The target here is a hydrolase from Lachnospiraceae with an alpha/beta domain, and the sequence shown may be only one domain of it. The binder is a small protein of 66 residues.

Target sequence: MSKTGELFKALCAVEDKKRDKNLQEPKEVKKITNIPYAFKDKYNLLDVYYPEKTEGVLPVIVNIHGGGYVYGTKEVYIHYGMFLAMQGFAVVNFNYHLAPKYKFPVQLGEINQVLKWIENEHEKFKLDIENIFLVGDSAGAQLTSHYCTIYSNPEFSKMYDFVLPRKLNIRGIALNCGMYDITEQAIMKNEEEKQPIDMNDLLQDYLGKDRECLQDKLNVNKYITDQFPPAFVMTSWYDFLKEKAKPMYELLKKRGVVTEYKLYGHEGEKHMGHVFHVNMNLEEAKKCNLDEIEFFKKLIYKL

Starting binder sequence: DRDFFLDDREEFLNDDGRPIYVFDVRDDDGNHYLFVYYDGDFYYRDDDGNRFYADDDADDFLRRFI

The two are predicted to dock like this:
């Protein structure tokens, strides 16, 4: 693991522990925990969160966690996931294997395996496979948009050894505080603009020494079509990735994707930082998450 | 003169067994700082996610806890 990866992992672990230390799990949400979704090892686990007082089949939110590809677990996102479940969704929250031990495209394949698990188990778990939504933050937003491009474009999907789900419908997504273009050309441009986090080191951890050979598979922007799911794209005033959100929104719009963009916070509001929406101590986080829920509900009722 | 207070210290080990320390530090004004010690150097990150070396006062204070 790079020096940047080691520092990033340690900082995120302390920040996330500090963020959540005074939070309690709401009694209004039921959990089924540690369900295997694949068999690489005992790390391939997911949880499902349900609102306590909901009947029948629920629309689904799948959470694709952030952490620079080197950090994160489903447990880091418990309070966030339970808040989303209180809004009338079944929430699937899962572990994917981390870089550098497991490199691209392992994480994308594990997203596919979670969706295949949903497709196979939806009756038992009362999941509405016509109304699947994905949320992803930071590196998870990149993984979400990357997977959705594979899912929605046959020319791109044939570059991967994924057997895609055939019976479910990804109705919409939320892309939260993300970085999206991870090609060498984009990374060279970012280095000229001087980033506060050395993204080249994290991408070296994720992609490995063969990353130059991977560029066609990483060229997500080339393969986005109007079949890409409707997308809510957000950032915040003090997000170090702030400048990545609007270009992504404009690309989606140019390709004919149904999309919304929102910048949260104002100058001086320093708590409005990277992935503030995961911090359930913040009323602004709840407002952001409710805006995304409203976006998803509009997509459901258009049927 | 700024006085510093150590609120918390957490230790991590990387795959090579090298320690990484994360310090939660508070100043006289109640401002909080996260500092990371790795391989002889201190790094800190403000709320904006910027990466800096610790200043001389914080570095001197924190080395007592290594």
């Amino acid at each position: 693991m790079s020096k940047t990866g080691e520092l990033f992992k340690a900082l995120c672990a302390v920040e996330d522990k500090k963020r959540d230390k005074n939070l309690q799990e709401p009694k209004e949400v039921k959990k089924i925990t540690n369900i295997p979704y694949a068999f690489k090892d005992k790390y391939n686990l997911l949880d499902v969160y349900y609102p306590e007082k909901t009947e029948g089949v629920l629309p689904v939110i799948v959470n694709i966690h952030g952490g620079g590809y080197v950090y994160g677990t489903k447990e880091v996102y418990i309070h966030y996931g339970m808040f989303l479940a209180m809004q009338g969704f079944a929430v699937v929250n899962f572990n994917y294997h981390l870089a550098p031990k497991y490199k691209f495209p392992v994480q994308l394949g594990e997203i596919n395996q979670v969706l295949k698990w949903i497709e196979n188990e939806h009756e038992k778990f009362k999941l509405d496979i016509e109304n699947i939504f994905l949320v992803g933050d930071s590196a998870g937003a990149q993984l979400t948009s990357h997977y959705c491009t594979i899912y929605s474009n046959p020319e791109f999907s044939k570059m991967y050894d994924f057997v895609l789900p055939r019976k479910l419908n990804i109705r919409g997504i939320a892309l939260n505080c993300g970085m999206y273009d991870i090609t060498e050309q984009a990374i060279m441009k970012n280095e000229e603009e001087k980033q506060p986090i050395d993204m080249n080191d994290l991408l070296q951890d994720y992609l490995g020494k063969d990353r130059e050979c991977l560029q066609d598979k990483l060229n997500v922007n080339k393969y986005i079509t109007d079949q890409f799911p409707p997308a809510f794209v957000m950032t915040s005033w003090y997000d170090f990735l702030k400048e990545k959100a609007k270009p992504m929104y404009e690309l989606l719009k140019k390709r004919g994707v149904v999309t919304e963009y929102k910048l949260y916070g104002h100058e001086g509001e320093k708590h409005m930082g990277h992935v503030f929406h995961v911090n359930m101590n913040l009323e602004e986080a709840k407002k952001c998450n409710l805006d995304e829920i409203e976006f998803f509900k509009k997509l459901i009722y258009k049927l | 003169d700024r006085d510093f207070f150590l609120d918390d210290r957490e230790e991590f080990l990387n795959d090579d067994g090298r320690p990484i320390y994360v310090f939660d530090v508070r100043d006289d004004d109640g401002n909080h700082y996260l500092f990371v010690y790795y391989d002889g150097d201190f790094y800190y990150r403000d709320d904006d996610g910027n990466r800096f070396y610790a200043d001389d006062d914080a570095d001197d204070f924190l080395r007592r806890f290594i």

No laboratory test stands behind any of this: the structures and the effects on binding are all model predictions.

The binder sat mainly on a target helix near the start of the chain. That helix offered a greasy face (L7, A10, L11, A13, V14) edged with charge: K3, K17 and K18 were positive, E6 and E15 negative. Loops around P196, Y238 and H271 lay alongside. In the starting model, the binder's F12, V22, L34, V36, Y38 and Y43 covered the helix, while its E10, D24 and R45 formed salt bridges with K17, K18 and E15. Each step below substituted one or more binder residues in the best design so far, called the reference.

## Step 1: F12->H

F12, on the binder's first strand, was packed against A10, A13 and V14 of the target. The substitution exchanged a greasy aromatic ring for a smaller, more polar one.

For the F12->H variant, binding to the target probably deteriorated, and by a large margin. The reference was kept. The model gave no reliable placement for the variant, so its contacts cannot be read. A likely reason is that histidine is a poorer match for a wholly nonpolar patch.

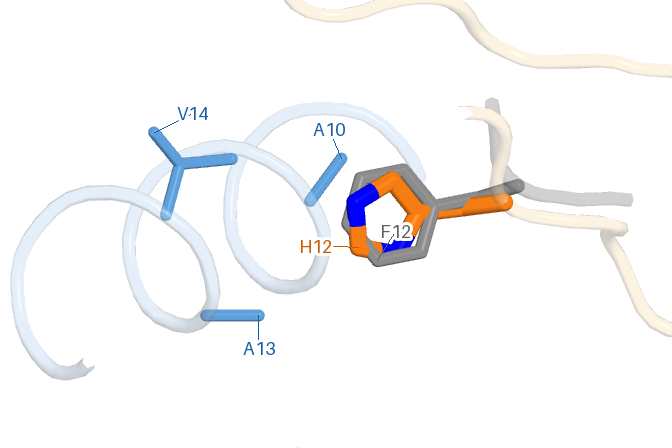
F12->H in close-up, with the old side chain gray, the new one orange and target residues A10, A13 and V14 blue. In every panel, a dashed line is a polar contact in that particular model; the discussion ignores those that don't recur across predictions.

## Step 2: Y43->D

Y43, on the fourth strand, made a hydrogen bond to the target's K3 and lay against K3 and L7. Aspartate kept a possible attraction to K3 but gave up the ring.

The Y43->D variant looked like a worse binder than the reference in the model, so the reference stayed. Again no dependable bound arrangement emerged. Presumably a small charged group could not replace the aromatic surface over L7, even with a lysine nearby.

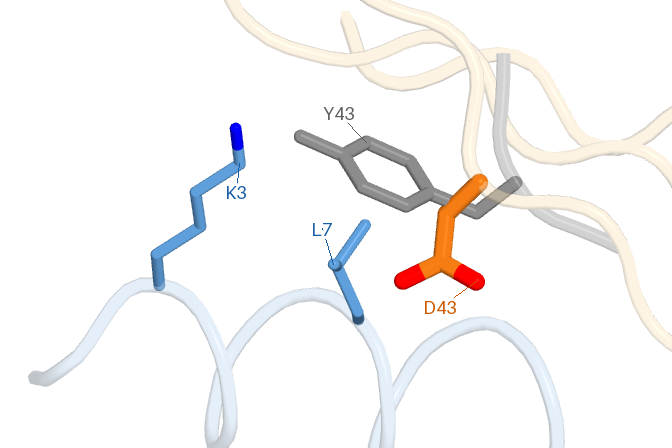
Y43->D in close-up, with target residues K3 and L7.

## Step 3: D48->I

D48 sat in the loop after the fourth strand, making only slight contact with the target's Y238 and F240. The substitution put a greasy side chain in place of a charged one.

Following D48->I, predicted binding to the target was enhanced, and the variant became the reference. I48 now rested against Y238. Isoleucine probably suits an aromatic neighbor better than aspartate does.

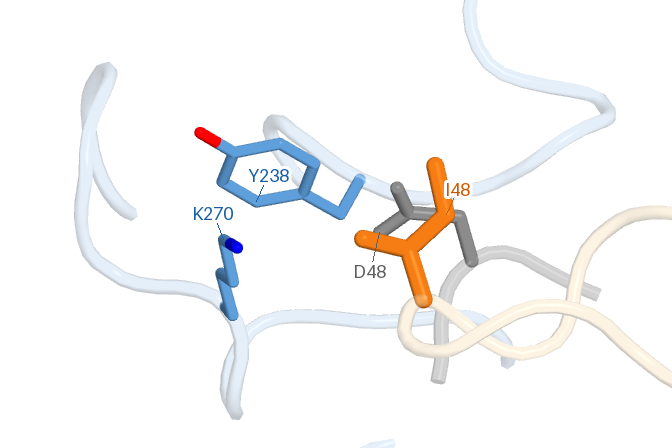
D48->I in close-up, with target residues Y238 and K270.

## Step 4: R45->A + R51->K

R45, on the fourth strand, lay along the target's L11 and formed a salt bridge with E15. R51, on the fifth, touched P196. One substitution removed a charge; the other kept it on a different side chain.

According to the prediction, the R45->A + R51->K variant bound the target worse than the reference, which was retained. A45 still touched L11 but had no charge to offer E15. K51 gained a salt bridge with D198, while the binder's D47 lost one with K270. The missing partner for E15 may have mattered, though the two substitutions cannot be separated.

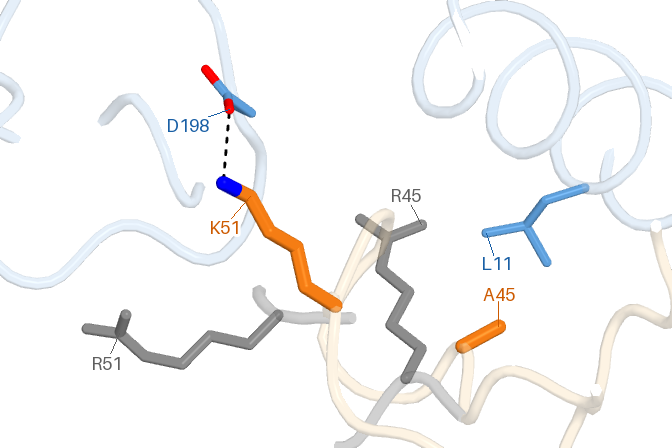
R45->A + R51->K in close-up, with the old binder laid onto the new pose and target residues L11 and D198 shown.

## Step 5: N14->S + H32->E

N14, at the end of the first strand, contacted the target's E6 and hydrogen-bonded to it. H32, on the third strand, had no lasting contact with the target.

Carrying N14->S + H32->E, the binder was probably a stronger one than the reference, and it took over that role. S14 still touched E6, without the hydrogen bond. E32 formed a salt bridge with K18, a natural pairing of opposite charges that may have helped. The neighboring D15 also moved in: it touched M1 and made a backbone hydrogen bond to E6, although its own negative charge lay near that of E6. The gain belongs to the pair.

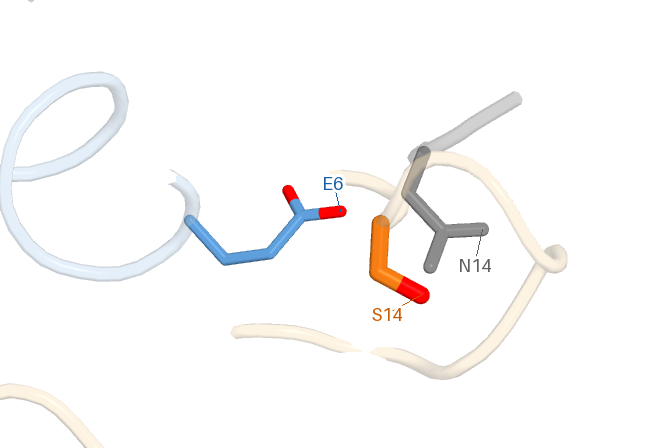
N14->S in close-up, with target residue E6.

## Step 6: S14->E

S14 rested against the target's E6. This substitution made the side chain longer and negatively charged.

For the S14->E variant, binding to the target probably deteriorated severely, and the reference did not change. E14 still touched E6, but now with like charges close together, and repulsion is the likely problem. D15 lost its contact with M1 and its backbone hydrogen bond to E6, and R51 came away from P196. A new contact between D24 and K18 did not make up for this.

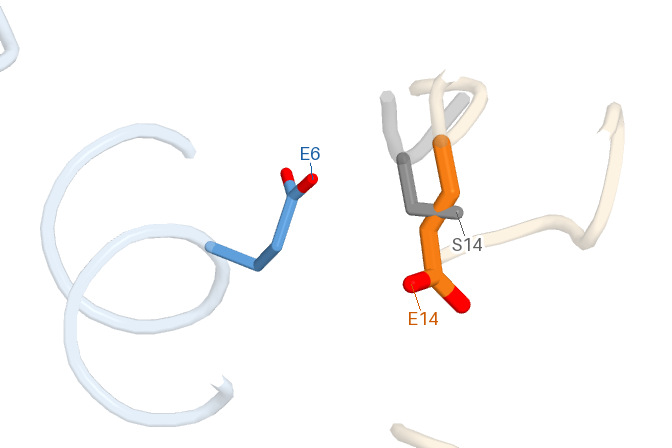
S14->E in close-up, with target residue E6.

## Step 7: I20->H + I48->K + F52->W

I20, on the second strand, touched the target's E6. I48 lay against Y238. F52, on the fifth strand, was packed among L7, L11 and I197.

The triple variant looked like a far worse binder than the reference in the model, and was dropped. No trustworthy pose was found, so nothing shows which substitution did the harm. Two of them put more polar groups where nonpolar ones had been, and the third enlarged a buried ring.

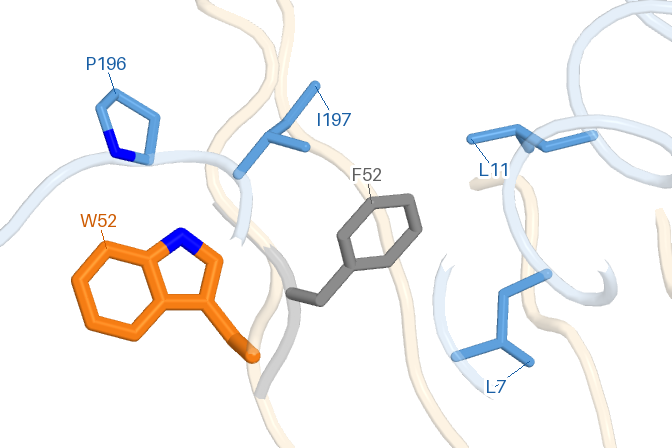
F52->W in close-up, with the variant laid onto the earlier design's pose and target residues L7, L11, P196 and I197 shown.

## Step 8: D24->K + Y38->A

D24, on the second strand, formed a salt bridge with the target's K18. Y38, on the third, lay against K3 and E6.

Following D24->K + Y38->A, predicted binding to the target was greatly reduced, and the reference stood. The model could not settle the variant on the site. Lysine would face K18 with a matching positive charge, and alanine would lose the tyrosine's ring; either could be to blame.

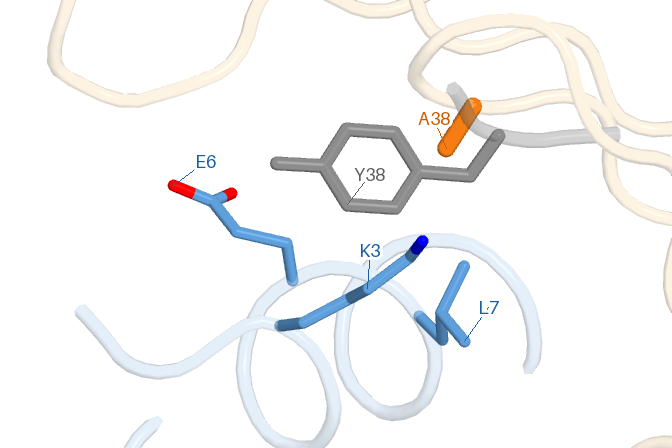
Y38->A in close-up, with target residues K3, E6 and L7.

## Step 9: E10->V + D39->E + D47->L

E10, on the first strand, touched the target's V14 and formed a salt bridge with K17. D39, in a loop, had no steady contact. D47, on the fourth strand, formed a salt bridge with K270.

According to the prediction, the E10->V + D39->E + D47->L variant bound the target better than the reference, and replaced it. V10 kept its contact with V14, while E39 and L47 had no lasting ones. Two salt bridges were gone, so the contacts do not fully explain the gain. A nonpolar residue facing V14 is one plausible contributor.

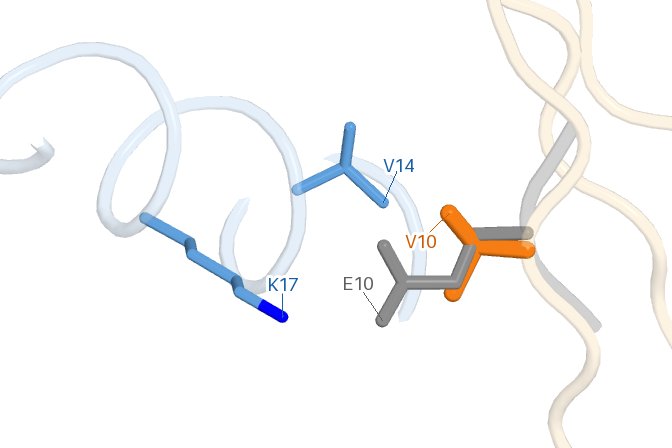
E10->V in close-up, with target residues V14 and K17.

## Step 10: S14->G + Y43->D + I48->F

S14 touched the target's E6, Y43 hydrogen-bonded to K3 and covered L7, and I48 lay against Y238.

Carrying S14->G + Y43->D + I48->F, the binder was probably a much weaker one than the reference, which was kept. The whole pose shifted. G14 and D43 were left with only faint contacts, and F48 swung over to C12 and E15. Y38 lost E6, R45 lost its salt bridge with E15, and N50 lost F240. Y43->D had already been unfavorable alone, so it probably contributed; the shares of the other two remain unknown.

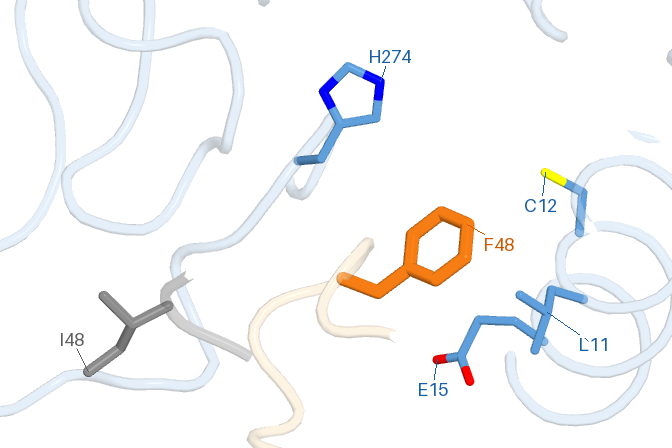
I48->F in close-up, with the old binder laid onto the new pose and target residues L11, C12, E15 and H274 shown.

## Step 11: V22->M + R51->T

V22, on the second strand, was packed against the target's A10 and V14. R51 touched P196.

For the V22->M + R51->T variant, binding to the target probably deteriorated by a large margin, and the reference remained. M22 kept V14 but lost A10. Nearby, V10 lost V14, and F12 lost A10 and A13. T51 actually touched more residues (L11, P196 and I197), and D15 and D41 gained salt bridges with K9 and K3. The longer methionine may have disturbed the packing around V22, but the two substitutions were not tested apart.

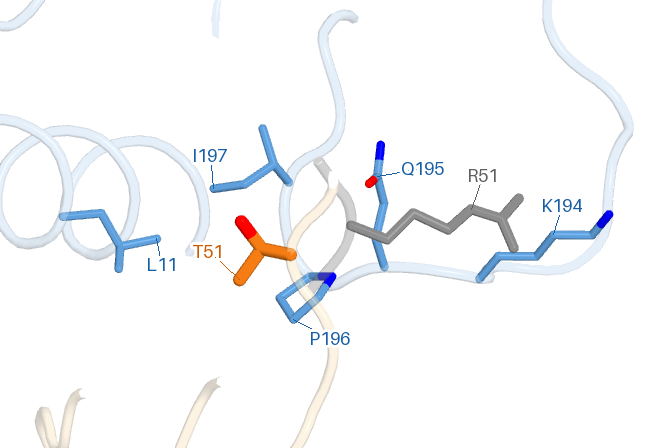
R51->T in close-up, with target residues L11, K194, Q195, P196 and I197.

## Step 12: D46->L + N50->T

D46, on the fourth strand, had no steady contact with the target. N50, at the start of the fifth, touched F240.

The D46->L + N50->T variant looked like a better binder than the reference in the model, and became the new one. L46 now lay against L11, a match of nonpolar partners that probably helped. T50 moved to Y238. The pose shifted, bringing I20 and Y44 onto L7 and D15 onto E6, while S14 and Y38 left E6 and D15 left M1. The two substitutions share the credit.

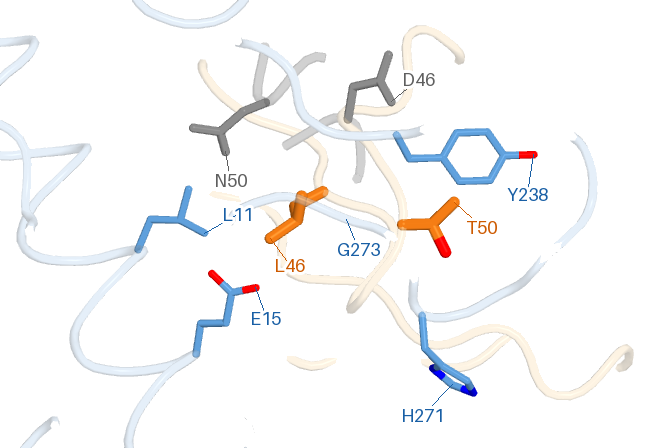
D46->L + N50->T in close-up, with the old binder laid onto the new pose and target residues L11, E15, Y238, H271 and G273 shown.

## Step 13: G49->A

G49, in the loop beside I48, was joined backbone to backbone by hydrogen bonds with the target's H271, M272 and G273. Alanine added a single methyl group.

Following G49->A, predicted binding to the target was strongly reduced, and the reference was unchanged. Those hydrogen bonds disappeared, leaving A49 in faint contact with Y238 and G273. Y44 lost I197, I48 lost K18 and R51 lost Y238. Even a methyl group was probably too much bulk at this spot.

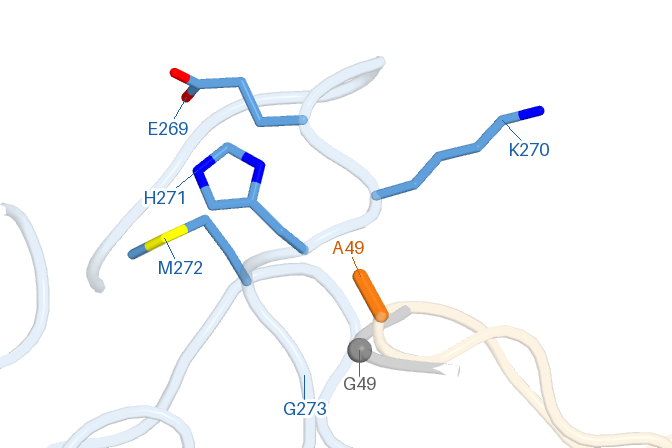
G49->A in close-up, with target residues E269, K270, H271, M272 and G273.

## Step 14: R45->K + G49->A

In the current reference, R45 no longer had a steady contact with the target. G49 held its backbone hydrogen bonds with H271, M272 and G273.

According to the prediction, the R45->K + G49->A variant bound the target far worse than the reference, which was retained. K45 reached L11 and formed a salt bridge with E15, yet A49 had no steady contact. Since G49->A was similarly damaging alone, its loss of backbone bonding probably dominated, and the new salt bridge did not rescue it.

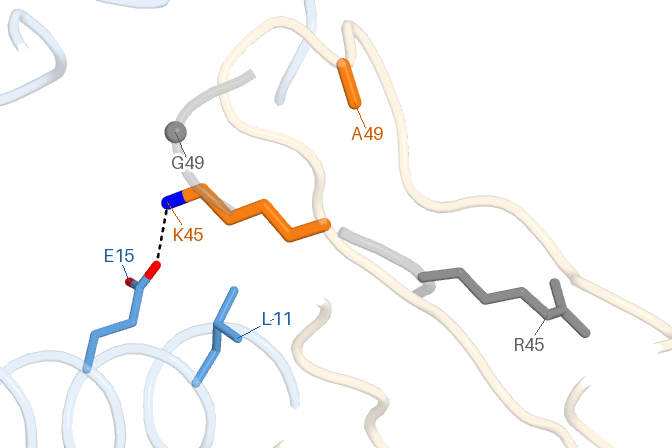
R45->K + G49->A in close-up, with the old binder laid onto the new pose and target residues L11 and E15 shown.

## Step 15: E32->I + Y44->H

E32 held its salt bridge with the target's K18. Y44, on the fourth strand, was packed among L7, L11 and I197.

Carrying E32->I + Y44->H, the binder was probably a far weaker one than the reference, which stayed in place. I32 only grazed K18, and H44 had no steady contact. I20 also lost L7, and G49 lost its hydrogen bonds with M272 and G273. Losing a charge pair and a large aromatic contact together probably explains much of the drop, in unknown proportions.

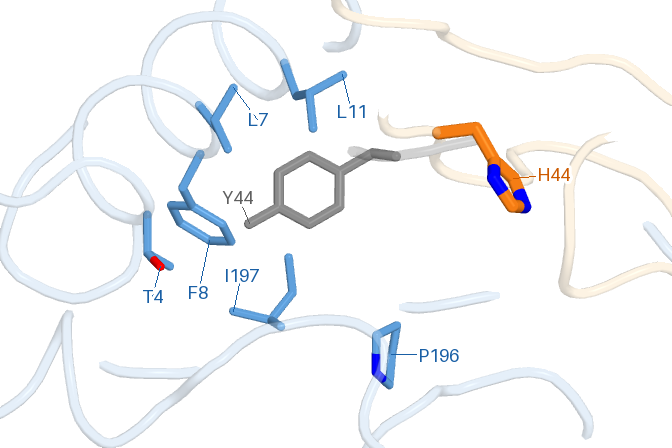
Y44->H in close-up, with target residues T4, L7, F8, L11, P196 and I197.

## The final design

The best design was the one reached at step 12. It carried E10->V, N14->S, H32->E, D39->E, D46->L, D47->L, D48->I and N50->T, and was predicted to bind far better than the start.

Final binder sequence: DRDFFLDDRVEFLSDDGRPIYVFDVRDDDGNEYLFVYYEGDFYYRLLIGTRFYADDDADDFLRRFI

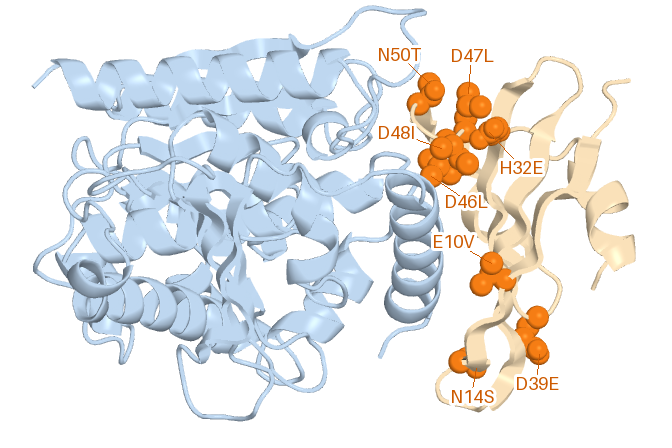
The whole final complex, with the target pale blue, the binder pale orange and the side chains that differ from the start as orange spheres.

## What this target wants from a binder

The predictions favor a greasy, partly aromatic surface over the helix face formed by L7, A10, L11 and V14. F12 and Y43 have the clearest support, since a single substitution at each weakened predicted binding. V22, Y38, Y44 and F52 fit the same picture, but were changed only alongside other residues. V10 and L46 arrived in favorable combinations. L34 and V36 also cover the helix, though neither was ever substituted.

Around that core, charge should complement the target. Acidic residues at positions 24 and 32 pair with K18, with support from combined substitutions only. Near E6, the small, uncharged S14 is favored over glutamate. Salt bridges are not enough by themselves: those with K17 and K270 were given up in a variant that improved overall, and a regained one with E15 did not offset G49->A.

At the loops, the predictions favor isoleucine over aspartate at position 48 and glycine at position 49, where backbone hydrogen bonds to H271, M272 and G273 appear to leave no room for a side chain. The things to avoid are polar replacements in the greasy core, negative charge beside E6 and added bulk at G49.